Scientist: A methionine sits among leucines on the helical face of our target, a bacterial DUF134 domain-containing protein.

The target sequence is: MTKLQQIPLFQDELEAMRLCDGEELTQDDAGKNMGVSRGTVQRLLAVGRKKMVRALTEGKALIIKNEQ

The starting nanobody is: QVQLQESGGGLVQAGGSLRLSCAASEHTDIILAAGWFRQAPGKEREFVAAIIWRGGDTYYADSVKGRFTISRDNAKRTQYLQMSSLKPEDTAVYYCAAIFLLEDGGEYEVKLYWGQGTQVTVSS

Co-folded model of the target and the binder:
Amino acid sequence: MTKLQQIPLFQDELEAMRLCDGEELTQDDAGKNMGVSRGTVQRLLAVGRKKMVRALTEGKALIIKNEQ
Amino acid sequence: QVQLQESGGGLVQAGGSLRLSCAASEHTDIILAAGWFRQAPGKEREFVAAIIWRGGDTYYADSVKGRFTISRDNAKRTQYLQMSSLKPEDTAVYYCAAIFLLEDGGEYEVKLYWGQGTQVTVSS
Repeated sequence: MTKLQQIPLFQDELEAMRLCDGEELTQDDAGKNMGVSRGTVQRLLAVGRKKMVRALTEGKALIIKNEQ
Repeated sequence: QVQLQESGGGLVQAGGSLRLSCAASEHTDIILAAGWFRQAPGKEREFVAAIIWRGGDTYYADSVKGRFTISRDNAKRTQYLQMSSLKPEDTAVYYCAAIFLLEDGGEYEVKLYWGQGTQVTVSS
């Protein structure tokens, strides 16, 4: 089994970033859109953005993964 | 295909300053994050600086903290690396990088792209 230097980005993390960082929705509006709390959006954004930093600092590829 | 265009490299004396620019192509893709790496001959590529595009949070390698500043201009889809107090050990090919959110047929992709590099040479 080959483990490439890849960082898994889950679909909910991606969706939070798309809505907030791409479409500039507030975290509250993104939560309404996603059917989750604002707090959940905040957590997903924090995790997703940290993965962006890791990809850049470590020069690693990102790969979108389903949640499970 | 997304393209990144570096400019601003060159020869500069130690203690000097240089500003690198990296423009993203006019594709409709969203920039999530951007950064710079460098590679000196015979060495591994190393991280220099990064910025989270929307939020503006910045990150730096220890070797450049306090001397280099990364920034971006969202309207021009361009990131900048202001390099000051340059040292001979900063001599390298500098590569810009960016992470894009791409949409293809209703599905999203996140990819890291690299520029072709620009040479920075710092003489004593």

What surrounds that methionine?

Colleague: Target M52 belongs to a hydrophobic patch with L14, L56 and L62, bordered by R18 and R49. Numbering is sequential along each chain, with no antibody scheme. Every structure here, and every gain, loss or tie, is computed rather than measured.

Scientist: In the binder's CDR1, L32 touches target M52. What does L32F do?

Colleague: It scores far above the start and becomes the reference, the design to beat. F32 keeps M52 and adds target L14, M17 and D21, so the ring probably fills space that leucine leaves empty.

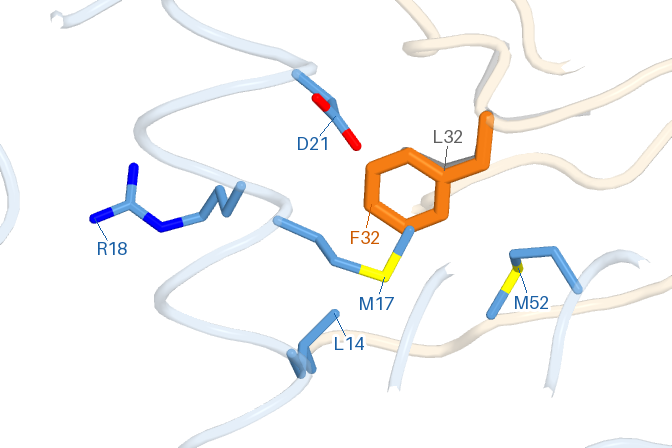
L32F is shown with the old side chain gray, the new one orange, and target L14, M17, R18, D21 and M52 blue. The close-ups each come from a single predicted structure, whose polar contacts are dashed; the text follows the consensus of the predictions, so the two can differ.

Scientist: What about F32L, replacing that ring, with G105D at a CDR3 position lacking stable target contact?

Colleague: Predicted binding is far weaker. L32 reaches only M52, D105 makes no lasting contact, and binder Y108 loses a hydrogen bond to target R18. Given the previous step, the missing ring is the likely cause.

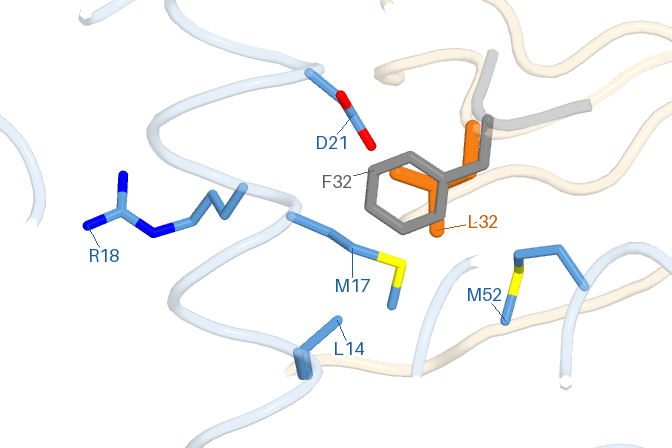
F32L is shown among target L14, M17, R18, D21 and M52.

Scientist: CDR2's R54 touches target D21 and E24, and CDR3's I99 touches M52, L56 and L62. How does R54K with I99L fare?

Colleague: It scores below the reference. K54 forms a salt bridge with E24 and L99 keeps the same partners, but binder I52 loses target R49, and binder V110 loses L9 and I64. Altered branching at 99 may shift the packing, though neither replacement is isolated.

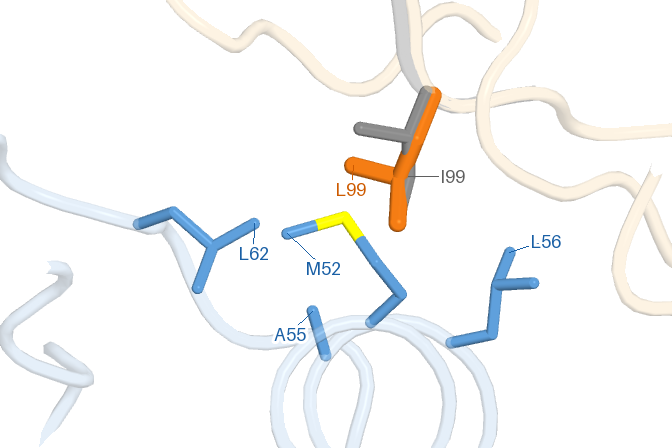
I99L is shown against target M52, A55, L56 and L62.

Scientist: And R54A, beside those same acidic residues, with D29N in CDR1, where D29 has no regular partner?

Colleague: The pair comes out ahead in the prediction and becomes the reference. A54 keeps target D21, and N29 remains unengaged. Binder Y108 gains target L14 while F32 loses D21. The long arginine seems dispensable, but these contacts don't clearly explain the gain.

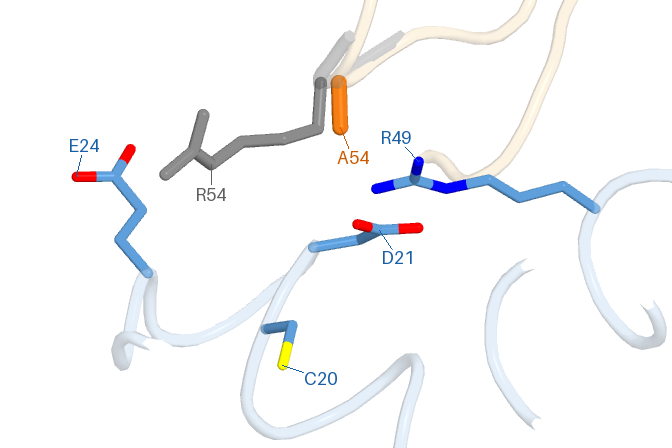
R54A is shown near target C20, D21, E24 and R49.

Scientist: Y59 in CDR2 rests on target V53. What happens with Y59H?

Colleague: Predicted binding is about the same, so tyrosine stays. Histidine also rests on V53, suggesting that a smaller ring suffices.

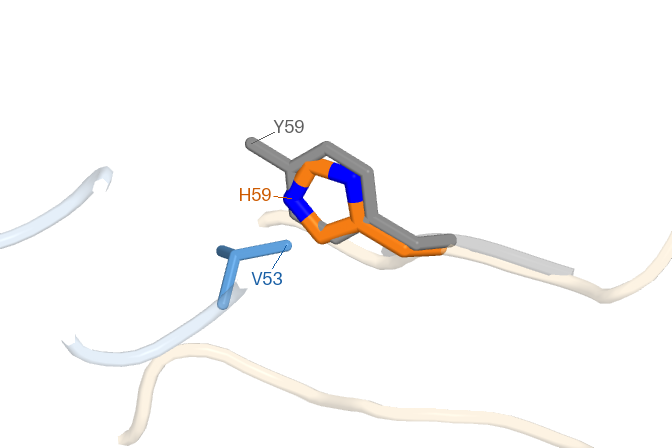
Y59H is shown beside target V53.

Scientist: In CDR3, Y108 touches target L14 and hydrogen-bonds to R18, while V110 sits against L9, L62 and I64. What about Y108F with V110W?

Colleague: That variant is expected to be a far weaker binder. It has no reliably modelled placement, so its contacts are unknown. Tryptophan may be too bulky for valine's space.

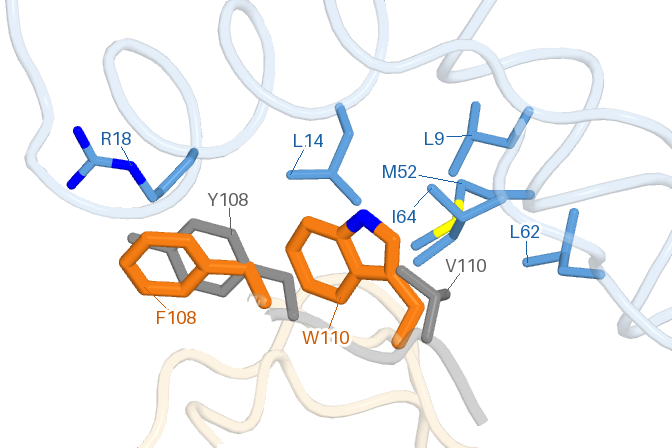
V110W and Y108F are shown with target L9, L14, R18, M52, L62 and I64.

Scientist: Suppose Y108F comes instead with A50V in CDR2, where alanine touches target L56?

Colleague: This step is computed to be unfavorable. V50 still meets L56, now joined by binder L112. F108 lies against target R18 but loses the hydrogen bond and L14. Crowding at 50 is possible, but the two effects can't be separated.

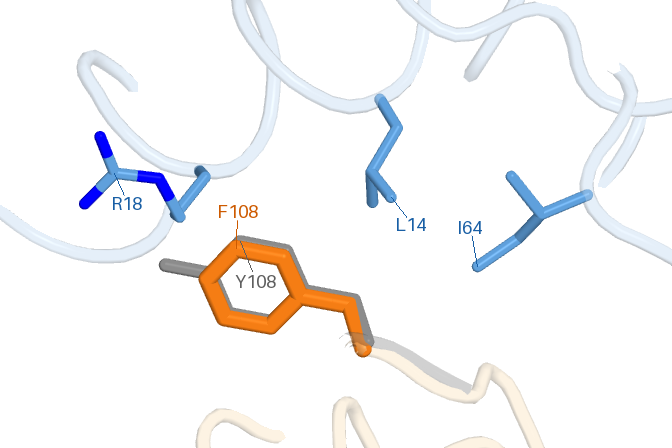
Y108F is shown with target L14, R18 and I64.

Scientist: And V110Y alone, where valine meets the target's strand residues L9, L62 and I64?

Colleague: It falls far behind in the prediction, with no trustworthy bound arrangement. Together with the tryptophan variant, this suggests that a large aromatic group doesn't fit against those strands.

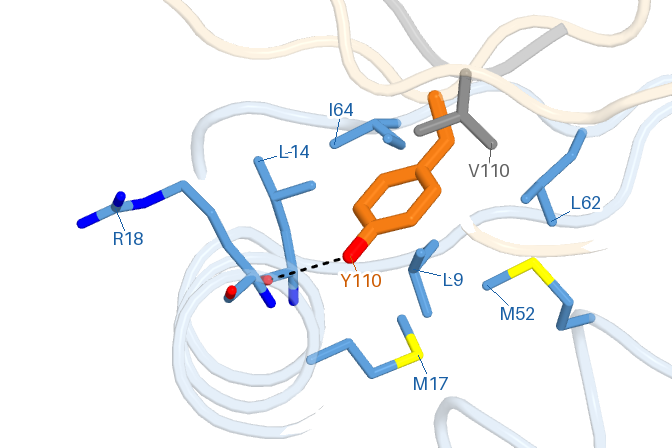
V110Y is shown with target residues including L9, M52, L62 and I64.

Scientist: CDR2's G55 has no consistent contact, and CDR3's L112 touches target G59. What do G55T and L112T do?

Colleague: Predicted binding is stronger, and both enter the reference. T55 reaches target R49, T112 only grazes L56, and binder A50 loses L56. The added contact at the patch's edge may help, though either replacement could be responsible.

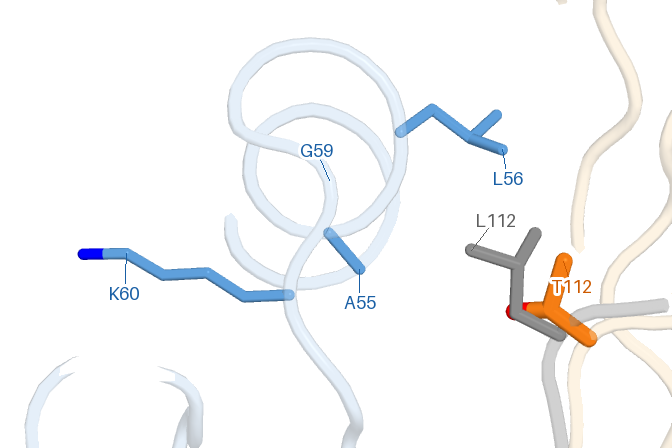
L112T is shown near target A55, L56, G59 and K60.

Scientist: How about Y59W, over target V53, with L101T in CDR3, where leucine lies against target L14 and R18?

Colleague: Together they score far below the reference. W59 keeps V53, but T101 hardly reaches L14, and binder Y108 loses L14 and its hydrogen bond to R18. Despite new contacts elsewhere, poorer hydrophobic cover of L14 plausibly hurts, as might tryptophan's bulk.

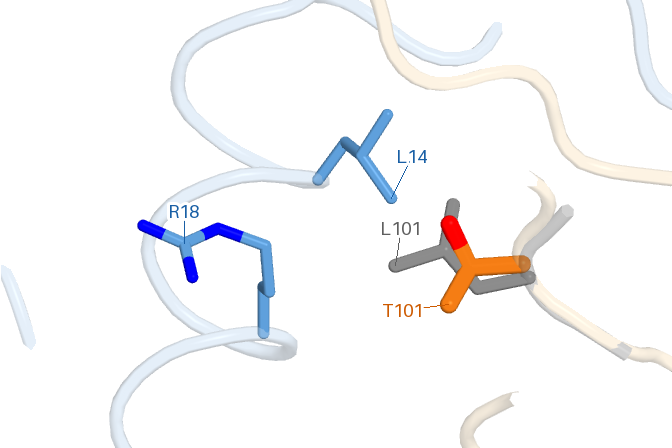
L101T is shown beside target L14 and R18.

Scientist: Binder L101 and Y108 both touch target L14 and R18. What follows from L101F with Y108V?

Colleague: The prediction is roughly a tie, leaving the reference unchanged. F101 covers both residues, while V108 meets target I64 instead. A large hydrophobic side chain at 101 may be enough to preserve this patch.

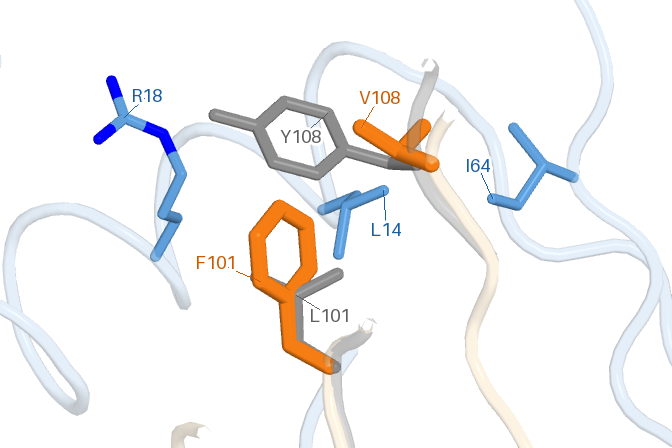
Y108V and L101F are shown with target L14, R18 and I64.

Scientist: A97, at the base of CDR3, just brushes target L56. What about A97M?

Colleague: It is computed to be highly unfavorable. M97 and binder A50 both settle against L56, yet binder I52 loses target R49. The longer side chain may push the surfaces out of alignment even as it adds contact.

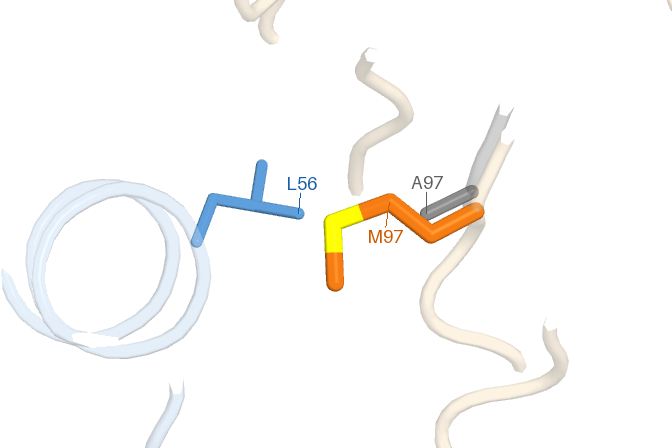
A97M is shown beside target L56.

Scientist: CDR1's A33 lightly touches target M52 and L56. How does A33D do with Y59Q, replacing the ring on V53?

Colleague: Expected binding is much weaker. D33 presses against M52 and L56 and hydrogen-bonds to the V53 backbone. Q59 only skims target V53 and T57, and binder I52 and T55 lose R49. Burying a charge probably costs more than the hydrogen bond returns, though losing the ring may contribute.

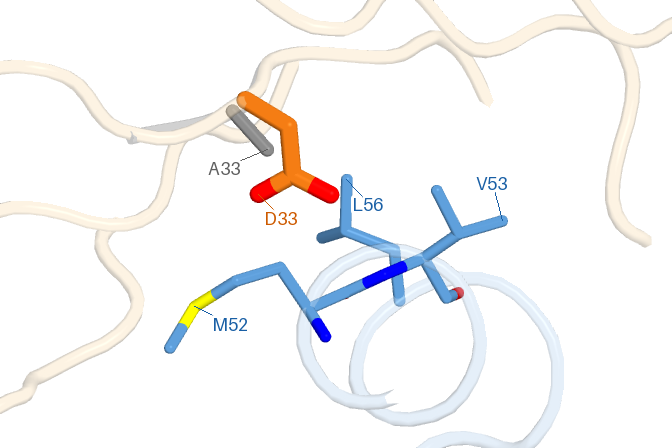
A33D is shown against target M52, V53 and L56.

Scientist: Binder T55 touches target R49, and Y108 engages L14 and R18. What do T55D and Y108E give?

Colleague: They score about level with the reference and aren't kept. D55 forms a salt bridge with R49, while binder E108 and E103 both pair with R18. The cost of stripping water from these charges may offset their attraction.

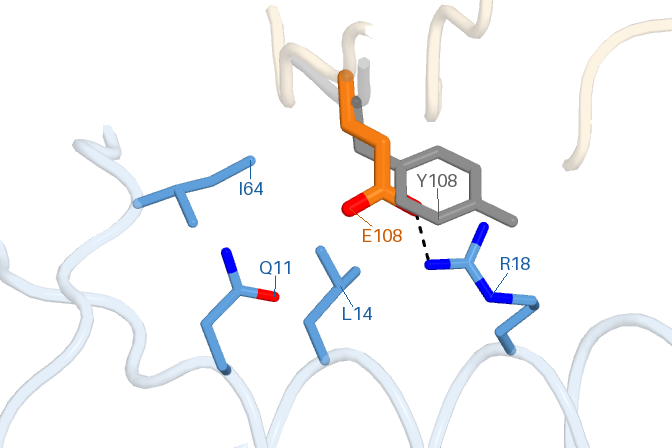
Y108E is shown with target Q11, L14, R18 and I64.

Scientist: And Y108T alone, removing the ring from L14 and R18?

Colleague: It is computed to be about neutral, so the reference stands. T108 touches target I64, and binder V110 gains M52. Apparently neither the ring nor its hydrogen bond is essential.

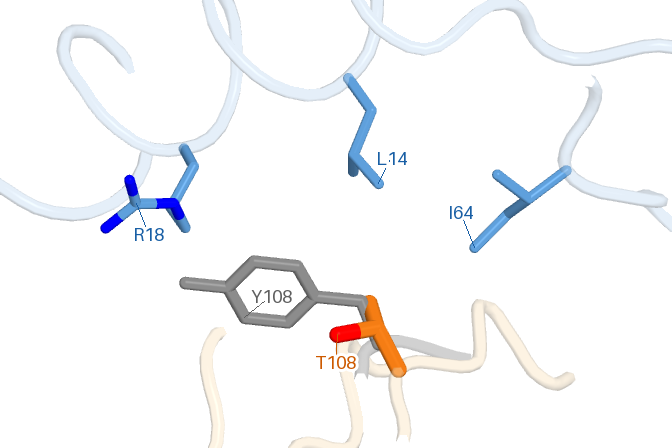
Y108T is shown with target L14, R18 and I64.

Scientist: In CDR1, A33 grazes target M52 and L56, and G35 grazes L56. What about A33R with G35W?

Colleague: This variant comes out far behind in the prediction and can't be placed with confidence. Such large side chains probably lack room opposite L56, though neither is tested alone.

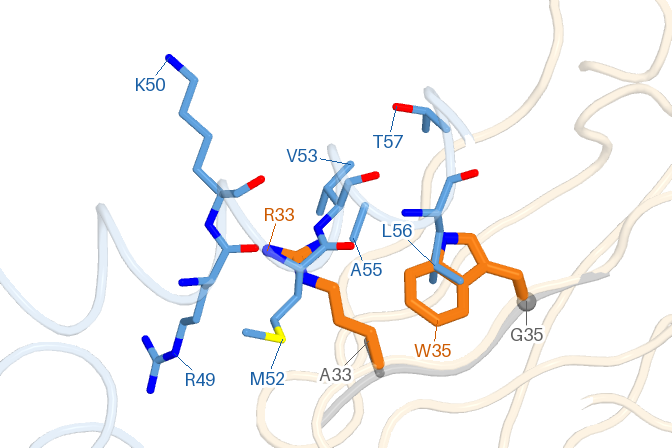
A33R and G35W are laid onto the earlier design's pose, near target residues including M52, V53, L56 and T57.

Scientist: Which design is best overall?

Colleague: The reference carrying D29N, L32F, R54A, G55T and L112T. It is expected to be a far stronger binder than the start, and its interface is confidently modelled.

Its sequence is: QVQLQESGGGLVQAGGSLRLSCAASEHTNIIFAAGWFRQAPGKEREFVAAIIWATGDTYYADSVKGRFTISRDNAKRTQYLQMSSLKPEDTAVYYCAAIFLLEDGGEYEVKTYWGQGTQVTVSS

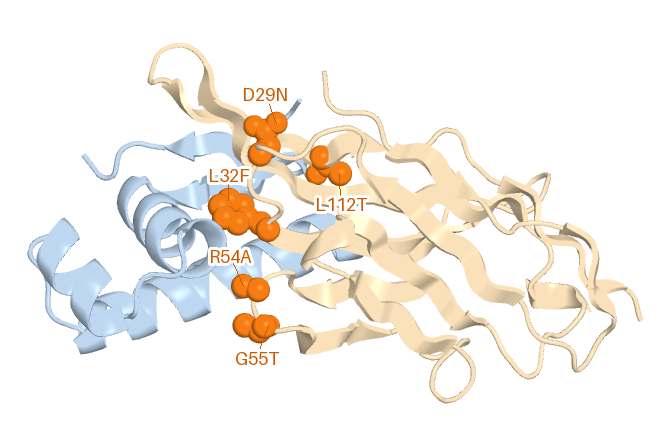
The final complex shows the target in pale blue and the binder in pale orange, with side chains that differ from the start as orange spheres.

Scientist: So what does this target want from a binder?

Colleague: The predictions favor closely fitted hydrophobic side chains. The clearest case is phenylalanine at binder 32, against target L14, M17 and M52. They also favor keeping isoleucine at 99 over M52, L56 and L62, leucine or phenylalanine at 101 over L14 and R18, and compact valine at 110 against the strands. Binder I52 and a tyrosine or histidine at 59 cover target V53, while framework F37 and F47 meet target L56 and T57.

At the edge, the preferred design has small residues at binder 54, 55 and 112. Position 108 is tolerant, and extra salt bridges to the target's arginines bring no computed gain. The predictions argue against large aromatics at 110 and added bulk at 97 and, less certainly because those replacements come in pairs, against charge at 33 or bulk at 35.